# Tuning a nanobody against an ABM domain

The target is an ABM domain-containing protein from Pseudomonadaceae.

Target sequence: MQYAEEIHTAIRFAFDPERRQALLEGLAPRLAACLASHQGLLESSLEVGTDGDWLVQRSRWRSPQAAHQALGDGSCGAQLLGEAIWRYGARSVWFE

Starting nanobody, numbered sequentially along the chain: EVQLVESGGGLVQAGGSLRLSCVASGITFGLYFMAWYRQPPGNERDWVATIASGITQYADSVKGRFTVSRDNAKNTLYLQMNSLEPEDTATYYCWDFILKIWGQGTLVTVSS

In silico complex, binder last:
């Protein structure tokens, strides 16, 4: 049997309020497009903090390998996680 | 099947250094989304450090003293611990965020 178990990822971006617009309008659409380009993505959503200081990108993947393809080294996901810090000014990127 | 095995724990005097290793077996895509946690005796498991595709992050209590790194050729995650304090005494675990698996743990004891 080679069926892979579905898995979930939750990636939290924490930021100062002045960075909120850059993350919501810059990072989030690019990350959504990146993840959606992968056939192994089953569901995805963005949760935004009601008090404004964080975002969570939640995704359900067909398999661990699918998540790795989208988020591992050399992927658009890996690039965007780095850019969250250095380009968009997030304070942290957490995997929950 | 992937397994994580920590090693490098032991007894060390305060002010000393220790390097922990976490070796993955059965993995072919690398260790890119990994963390170190620790469980002090009688306490809950606490986050120590994360490495996520080149991004490293640290708990405030260890920042400046601990360094997480990896060697993809060896499928090994490292935690370099410097300026150790008795409060660093704990069982240290590695965690893979993608696979959602823990290692078995390695005990670090820091004596005063």
């Amino acid at each position: 049997m080679q069926y892979a178990e579905e898995i979930h990822t939750a990636i939290r971006f924490a930021f100062d309020p002045e960075r909120r617009q850059a993350l919501l309008e810059g990072l989030a659409p690019r990350l959504a497009a990146c993840l959606a380009s992968h056939q192994g993505l089953l569901e995805s959503s963005l949760e935004v903090g009601t008090d404004g200081d964080w975002l969570v990108q939640r995704s359900r993947w067909r398999s661990p390998q699918a998540a790795h393809q989208a988020l591992g080294d050399g992927s658009c996901g890996a690039q965007l996680l780095g850019e969250a810090i250095w380009r968009y000014g997030a304070r942290s990127v957490w995997f929950e | 099947e992937v397994q994580l095995v920590e090693s490098g724990g032991g007894l060390v005097q305060a002010g000393g250094s220790l390097r922990l290793s976490c070796v993955a077996s059965g993995i072919t895509f690398g260790l890119y989304f990994m963390a170190w946690y620790r469980q002090p005796p009688g306490n809950e498991r606490d986050w120590v450090a994360t490495i996520a595709s080149g991004i490293t992050q640290y708990a405030d209590s260890v920042k400046g003293r601990f360094t997480v790194s990896r060697d993809n050729a060896k499928n090994t995650l490292y935690l370099q611990m410097n300026s150790l304090e008795p409060e660093d005494t704990a069982t240290y675990y590695c965690w893979d965020f993608i696979l959602k698996i823990w290692g078995q743990g390695t005990l670090v004891t820091v004596s005063s």

Every structure and outcome here comes from computation, and none from experimental measurement.

## 1. F29I

The nanobody's F29, in CDR1, rests against H68 on a target helix and hydrogen bonds to it through its backbone. Isoleucine here is predicted to be damaging. The variant has no reliable binding pose, perhaps because a branched side chain cannot lie against histidine as a flat ring can.

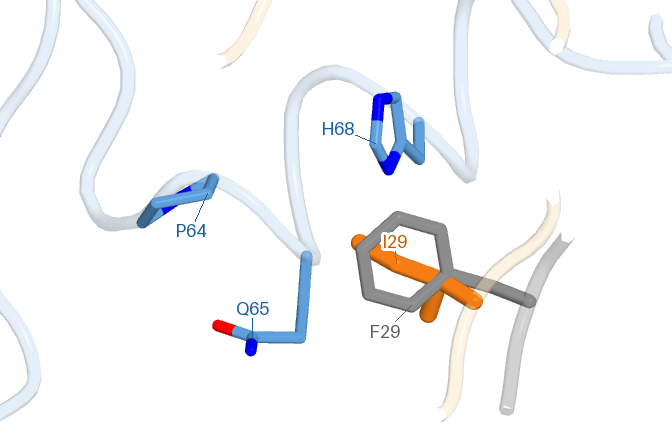
F29I near target P64, Q65 and H68, with the old side chain in gray, the new one in orange and target residues in blue. Only one of the repeated predictions is pictured each time, with dashes for its possible hydrogen bonds; the text follows the consensus of the predictions, so the two can differ.

## 2. L99Y

In CDR3, L99 leans on the target's P64, part of the same helix. With tyrosine in its place, the variant scores below the running best, still the starting design. No convincing complex emerges, and the longer, stiffer side chain may not fit beside the proline.

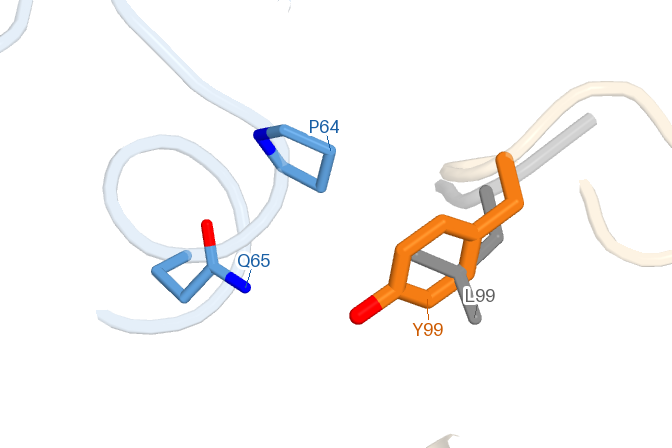
L99Y with target P64 and Q65.

## 3. G30D

G30 in CDR1 only grazes the target's H68. Aspartate is predicted to be tolerated, scoring about level with the running best, and is not carried forward. D30 hydrogen bonds to H68 through its backbone, but the added contact brings no clear benefit.

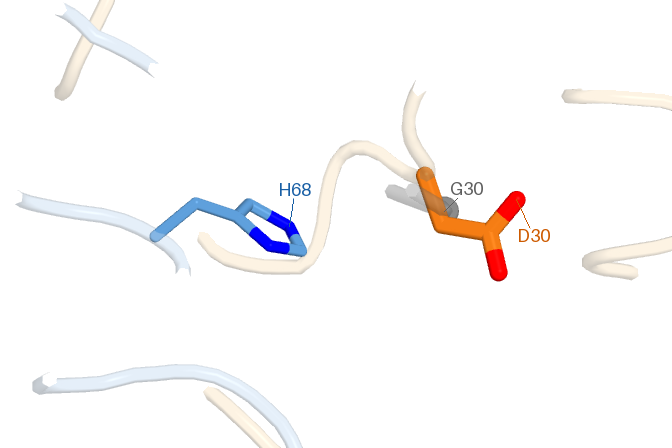
G30D with target H68.

## 4. S53N

The small CDR2 residue S53 sits against A78 on a target helix. Changing it to asparagine is predicted to be damaging. The model cannot place this variant with confidence, possibly because the amide needs more room than the helix leaves.

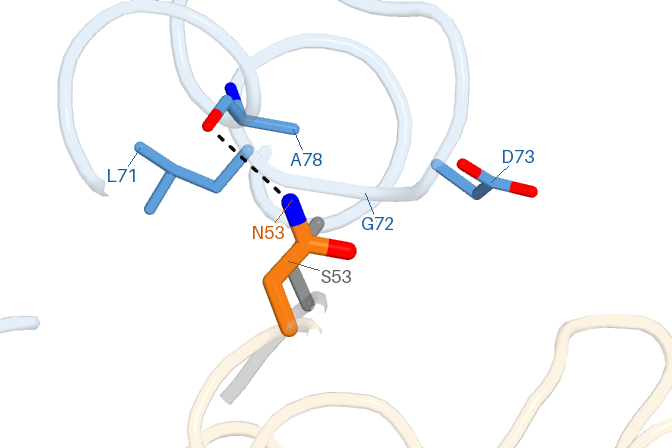
S53N with target L71, G72, D73 and A78.

## 5. F33L

F33 in CDR1 reaches a largely hydrophobic patch of the target, touching L71, G72, L81 and F95. The leucine variant scores above the starting design and becomes the running best. L33 keeps L71 and F95 while giving up G72 and L81. A smaller hydrophobic side chain probably fits more comfortably, even though it touches less.

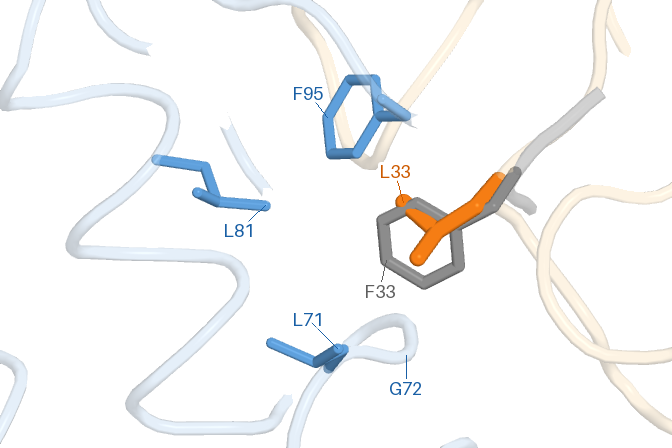
F33L with target L71, G72, L81 and F95.

## 6. F97Q

F97 in CDR3 lies against F95, on a target strand. Glutamine is predicted to be damaging. Q97 still reaches F95, but a polar amide is likely a poorer partner for that ring. Elsewhere, the nanobody's I55 loses contact with target V93.

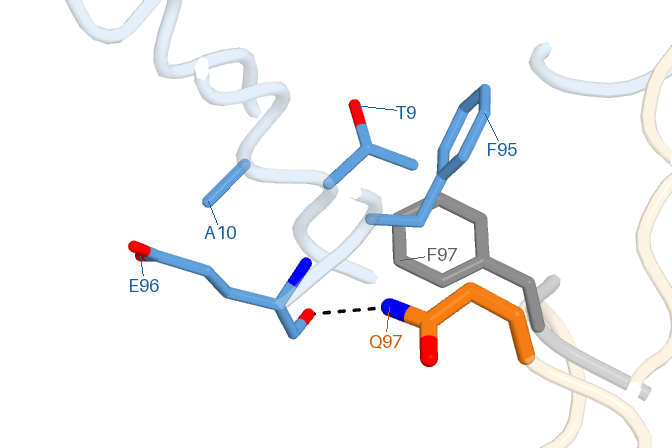
F97Q with target T9, A10, F95 and E96.

## 7. T50V

T50 in CDR2 has no consistent contact with the target at this stage. Valine, which swaps its hydroxyl for a methyl, scores far below the running best. No dependable pose is found. The contacts do not explain this, though the hydroxyl might help hold the nanobody's own structure.

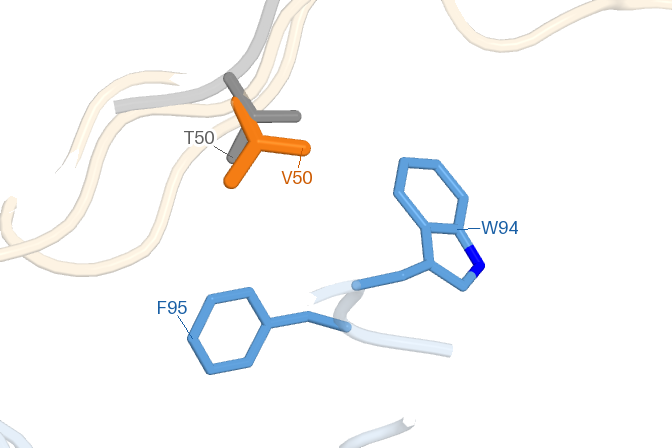
T50V with target W94 and F95.

## 8. F29Y

In the running best, F29 still rests on the target's H68. Adding a hydroxyl to make tyrosine is predicted to be damaging. Y29 keeps that packing and makes a backbone hydrogen bond to H68, so the contacts offer no explanation. Taken with F29I, this suggests that neither hydrophobicity nor a ring alone is enough here.

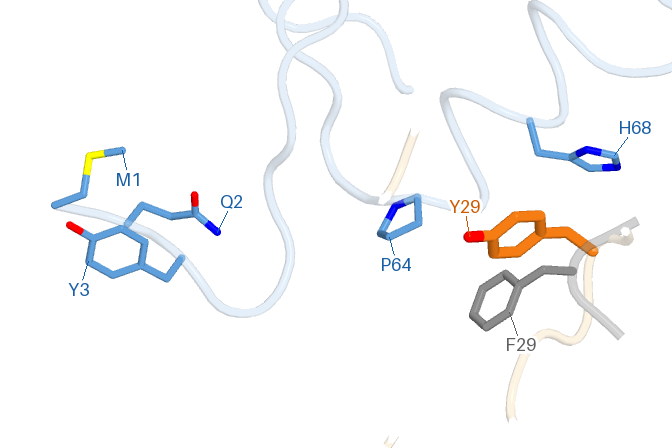
F29Y with target M1, Q2, Y3, P64 and H68.

## 9. I27N

I27, early in CDR1, makes no lasting contact with the target. The asparagine variant scores below the running best. N27 makes none either, so any cause is probably indirect, such as the loss of hydrophobic support for the loop.

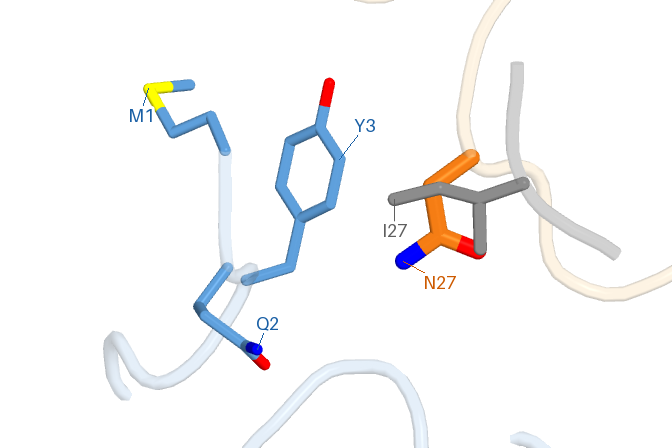
I27N with target M1, Q2 and Y3.

## 10. Y32R

Y32 in CDR1 lies across G72 and D73 in a target loop. Arginine here is predicted to be severely damaging. Although a positive charge might seem a match for D73, the variant has no credible pose. The long, charged side chain may be hard to accommodate, particularly as the nanobody's R70 already pairs with D73 in the starting design.

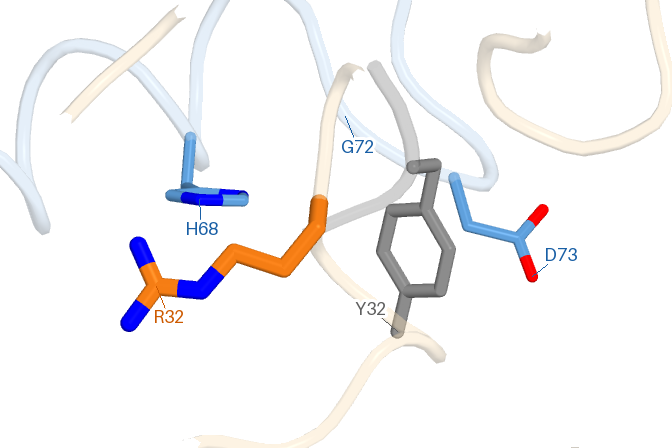
Y32R with target H68, G72 and D73.

## 11. I98P

I98 in CDR3 nestles among target I7, on a strand, and the helix residues P64, A67 and H68. Proline scores far below the running best. The predicted complex becomes unreliable. Proline restricts the backbone and has less reach, so it could both distort CDR3 and leave this patch uncovered.

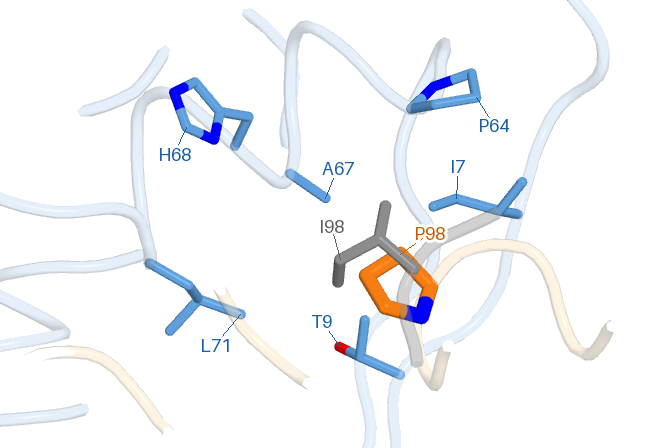
I98P with target I7, T9, P64, A67, H68 and L71.

## 12. Y32G

This mutation removes the side chain of Y32, which covers the target's G72 and D73. It is predicted to be advantageous and joins F33L in the running best. G32 merely brushes H68. Given the arginine result, the likely lesson is that CDR1 settles better with less bulk here, perhaps helped by glycine's flexibility.

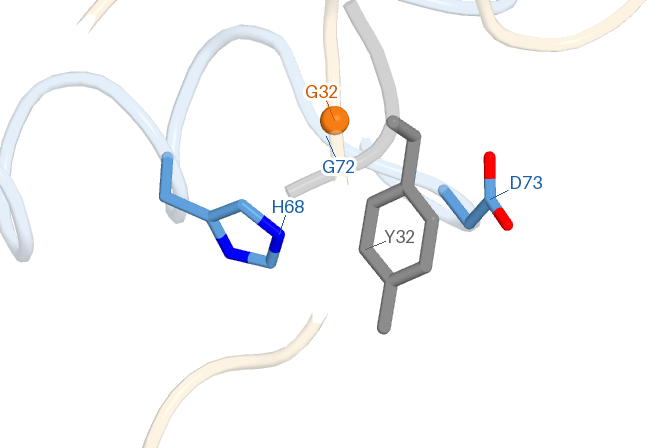
Y32G with target H68, G72 and D73.

## 13. A52L

A52 in CDR2 touches the target's F95. Leucine lifts the variant above the running best and is kept. L52 reaches both V93 and F95, plausibly filling hydrophobic space over the strand that alanine leaves open. The gain comes despite losses elsewhere: nanobody T50 leaves F95, which it had come to touch, Q57 leaves target S92, and framework N72 drops a hydrogen bond to target D73.

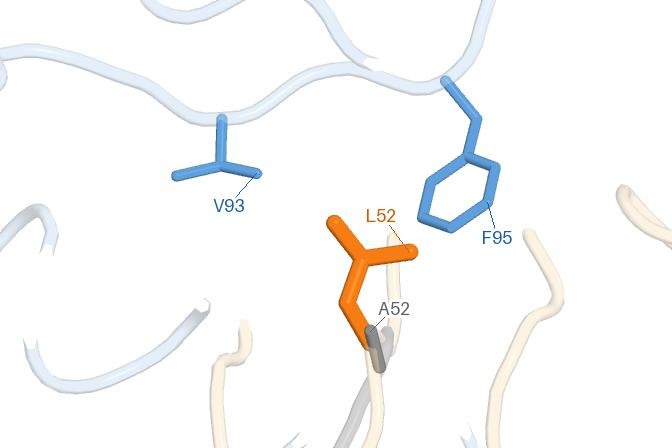
A52L with target V93 and F95.

## 14. L33F

L33 contacts the target's L71 and F95, and this mutation restores the original phenylalanine alongside G32 and L52. The reversal is predicted to be strongly damaging. F33 regains G72 and L81, and the nanobody's N72 bonds to D73 again, yet these contacts do not compensate. The ring may crowd the patch, especially with L52 also pressing on F95.

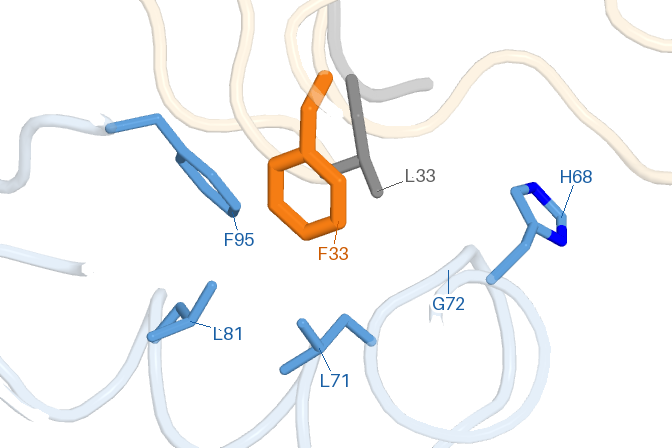
L33F with target H68, L71, G72, L81 and F95.

## 15. Q57V

Q57 in CDR2 hydrogen bonds to the backbone of V93 on the target strand. With valine, the variant falls far below the running best. V57 has no persistent target contact. Its short, nonpolar side chain cannot make that bond, which probably accounts for the drop.

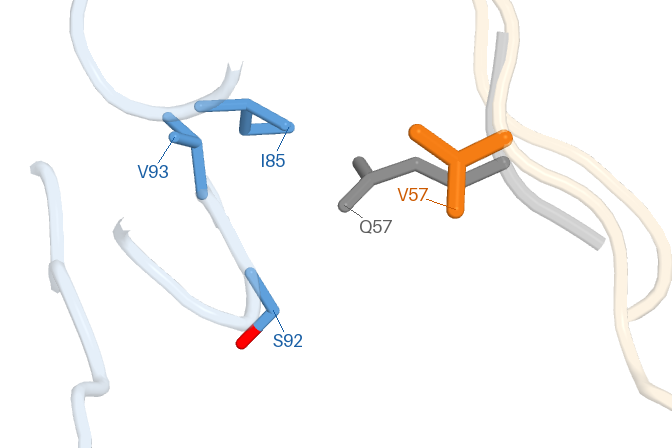
Q57V with target I85, S92 and V93.

## 16. G54S

G54 in CDR2 makes only glancing contact with the target's W86. Serine is predicted to be advantageous and enters the running best. S54 itself just skims A78 and G82, but the nanobody's S53 and N72 both gain hydrogen bonds to target D73. The benefit may therefore be indirect, with serine steadying CDR2 in a shape that presents those residues well.

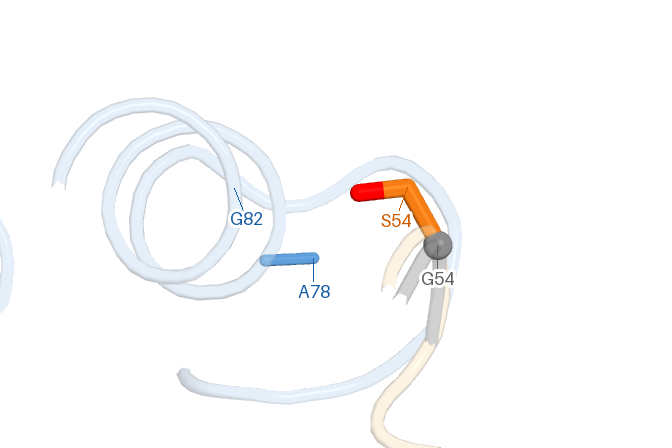
G54S with target A78 and G82.

## 17. Q57N

Asparagine keeps the amide of Q57, which bonds to the backbone of target V93, but shortens the side chain by one carbon. The variant scores below the running best. N57 loses the bond and hardly reaches V93. Together with Q57V, this suggests the position needs both a polar tip and the length to deliver it.

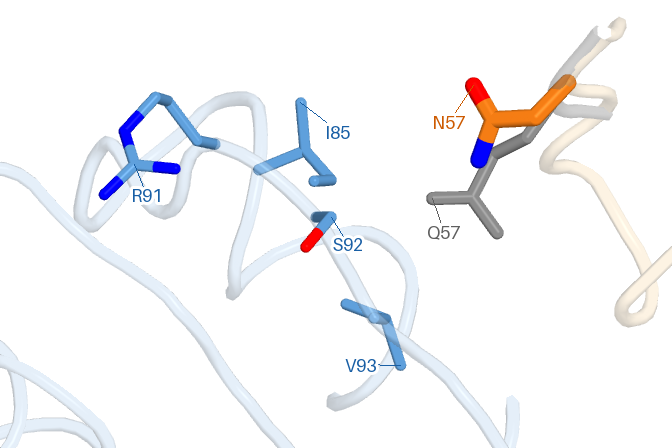
Q57N with target I85, R91, S92 and V93.

## What the target wants

The best design overall carries Y32G, F33L, A52L and G54S. It scores far above the starting nanobody, and its interface is predicted with confidence.

Final sequence: EVQLVESGGGLVQAGGSLRLSCVASGITFGLGLMAWYRQPPGNERDWVATILSSITQYADSVKGRFTVSRDNAKNTLYLQMNSLEPEDTATYYCWDFILKIWGQGTLVTVSS

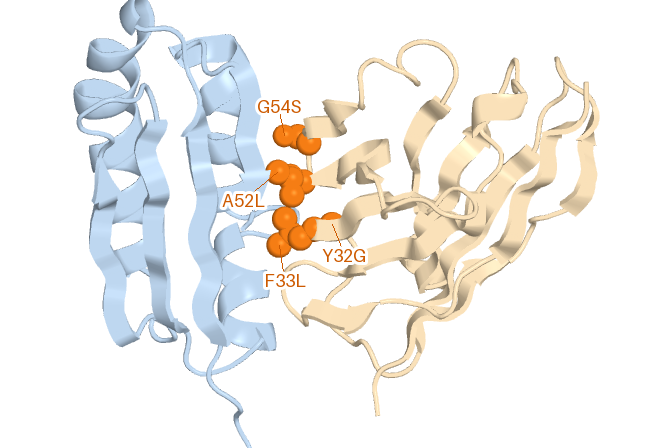
The final complex, with the target in pale blue, the nanobody in pale orange and side chains that differ from the start as orange spheres.

The predictions favor well-fitted hydrophobic side chains over the target's L71, V93 and F95. On the nanobody, that means leucine at 33 and 52 and phenylalanine at 97. I55 extends this surface to target L81, G82, I85 and V93, while framework Y37 and W47 meet target W94, although those three nanobody positions were not varied.

Along the target helix from P64 to H68, the predictions favor the original residues: F29 against Q65 and H68, I98 against P64 and A67, and L99 against P64. Position 32 does best as glycine.

The modelled polar contacts seem to depend on reach and placement. Glutamine at 57 bonds to the backbone of target V93, and K100 to that of target H8. The target's D73 takes a salt bridge from the nanobody's R70 and hydrogen bonds from S53 and N72, with serine favored at both 53 and 54.

The predictions argue against bulk at nanobody positions 32, 33, 53 and 99, a shorter side chain at 57, glutamine at 97 and proline at 98. They also favor keeping I27 and T50, which matter despite little direct contact. Extra contacts alone are a poor guide, since the design improves at both 32 and 33 with residues that touch less of the target.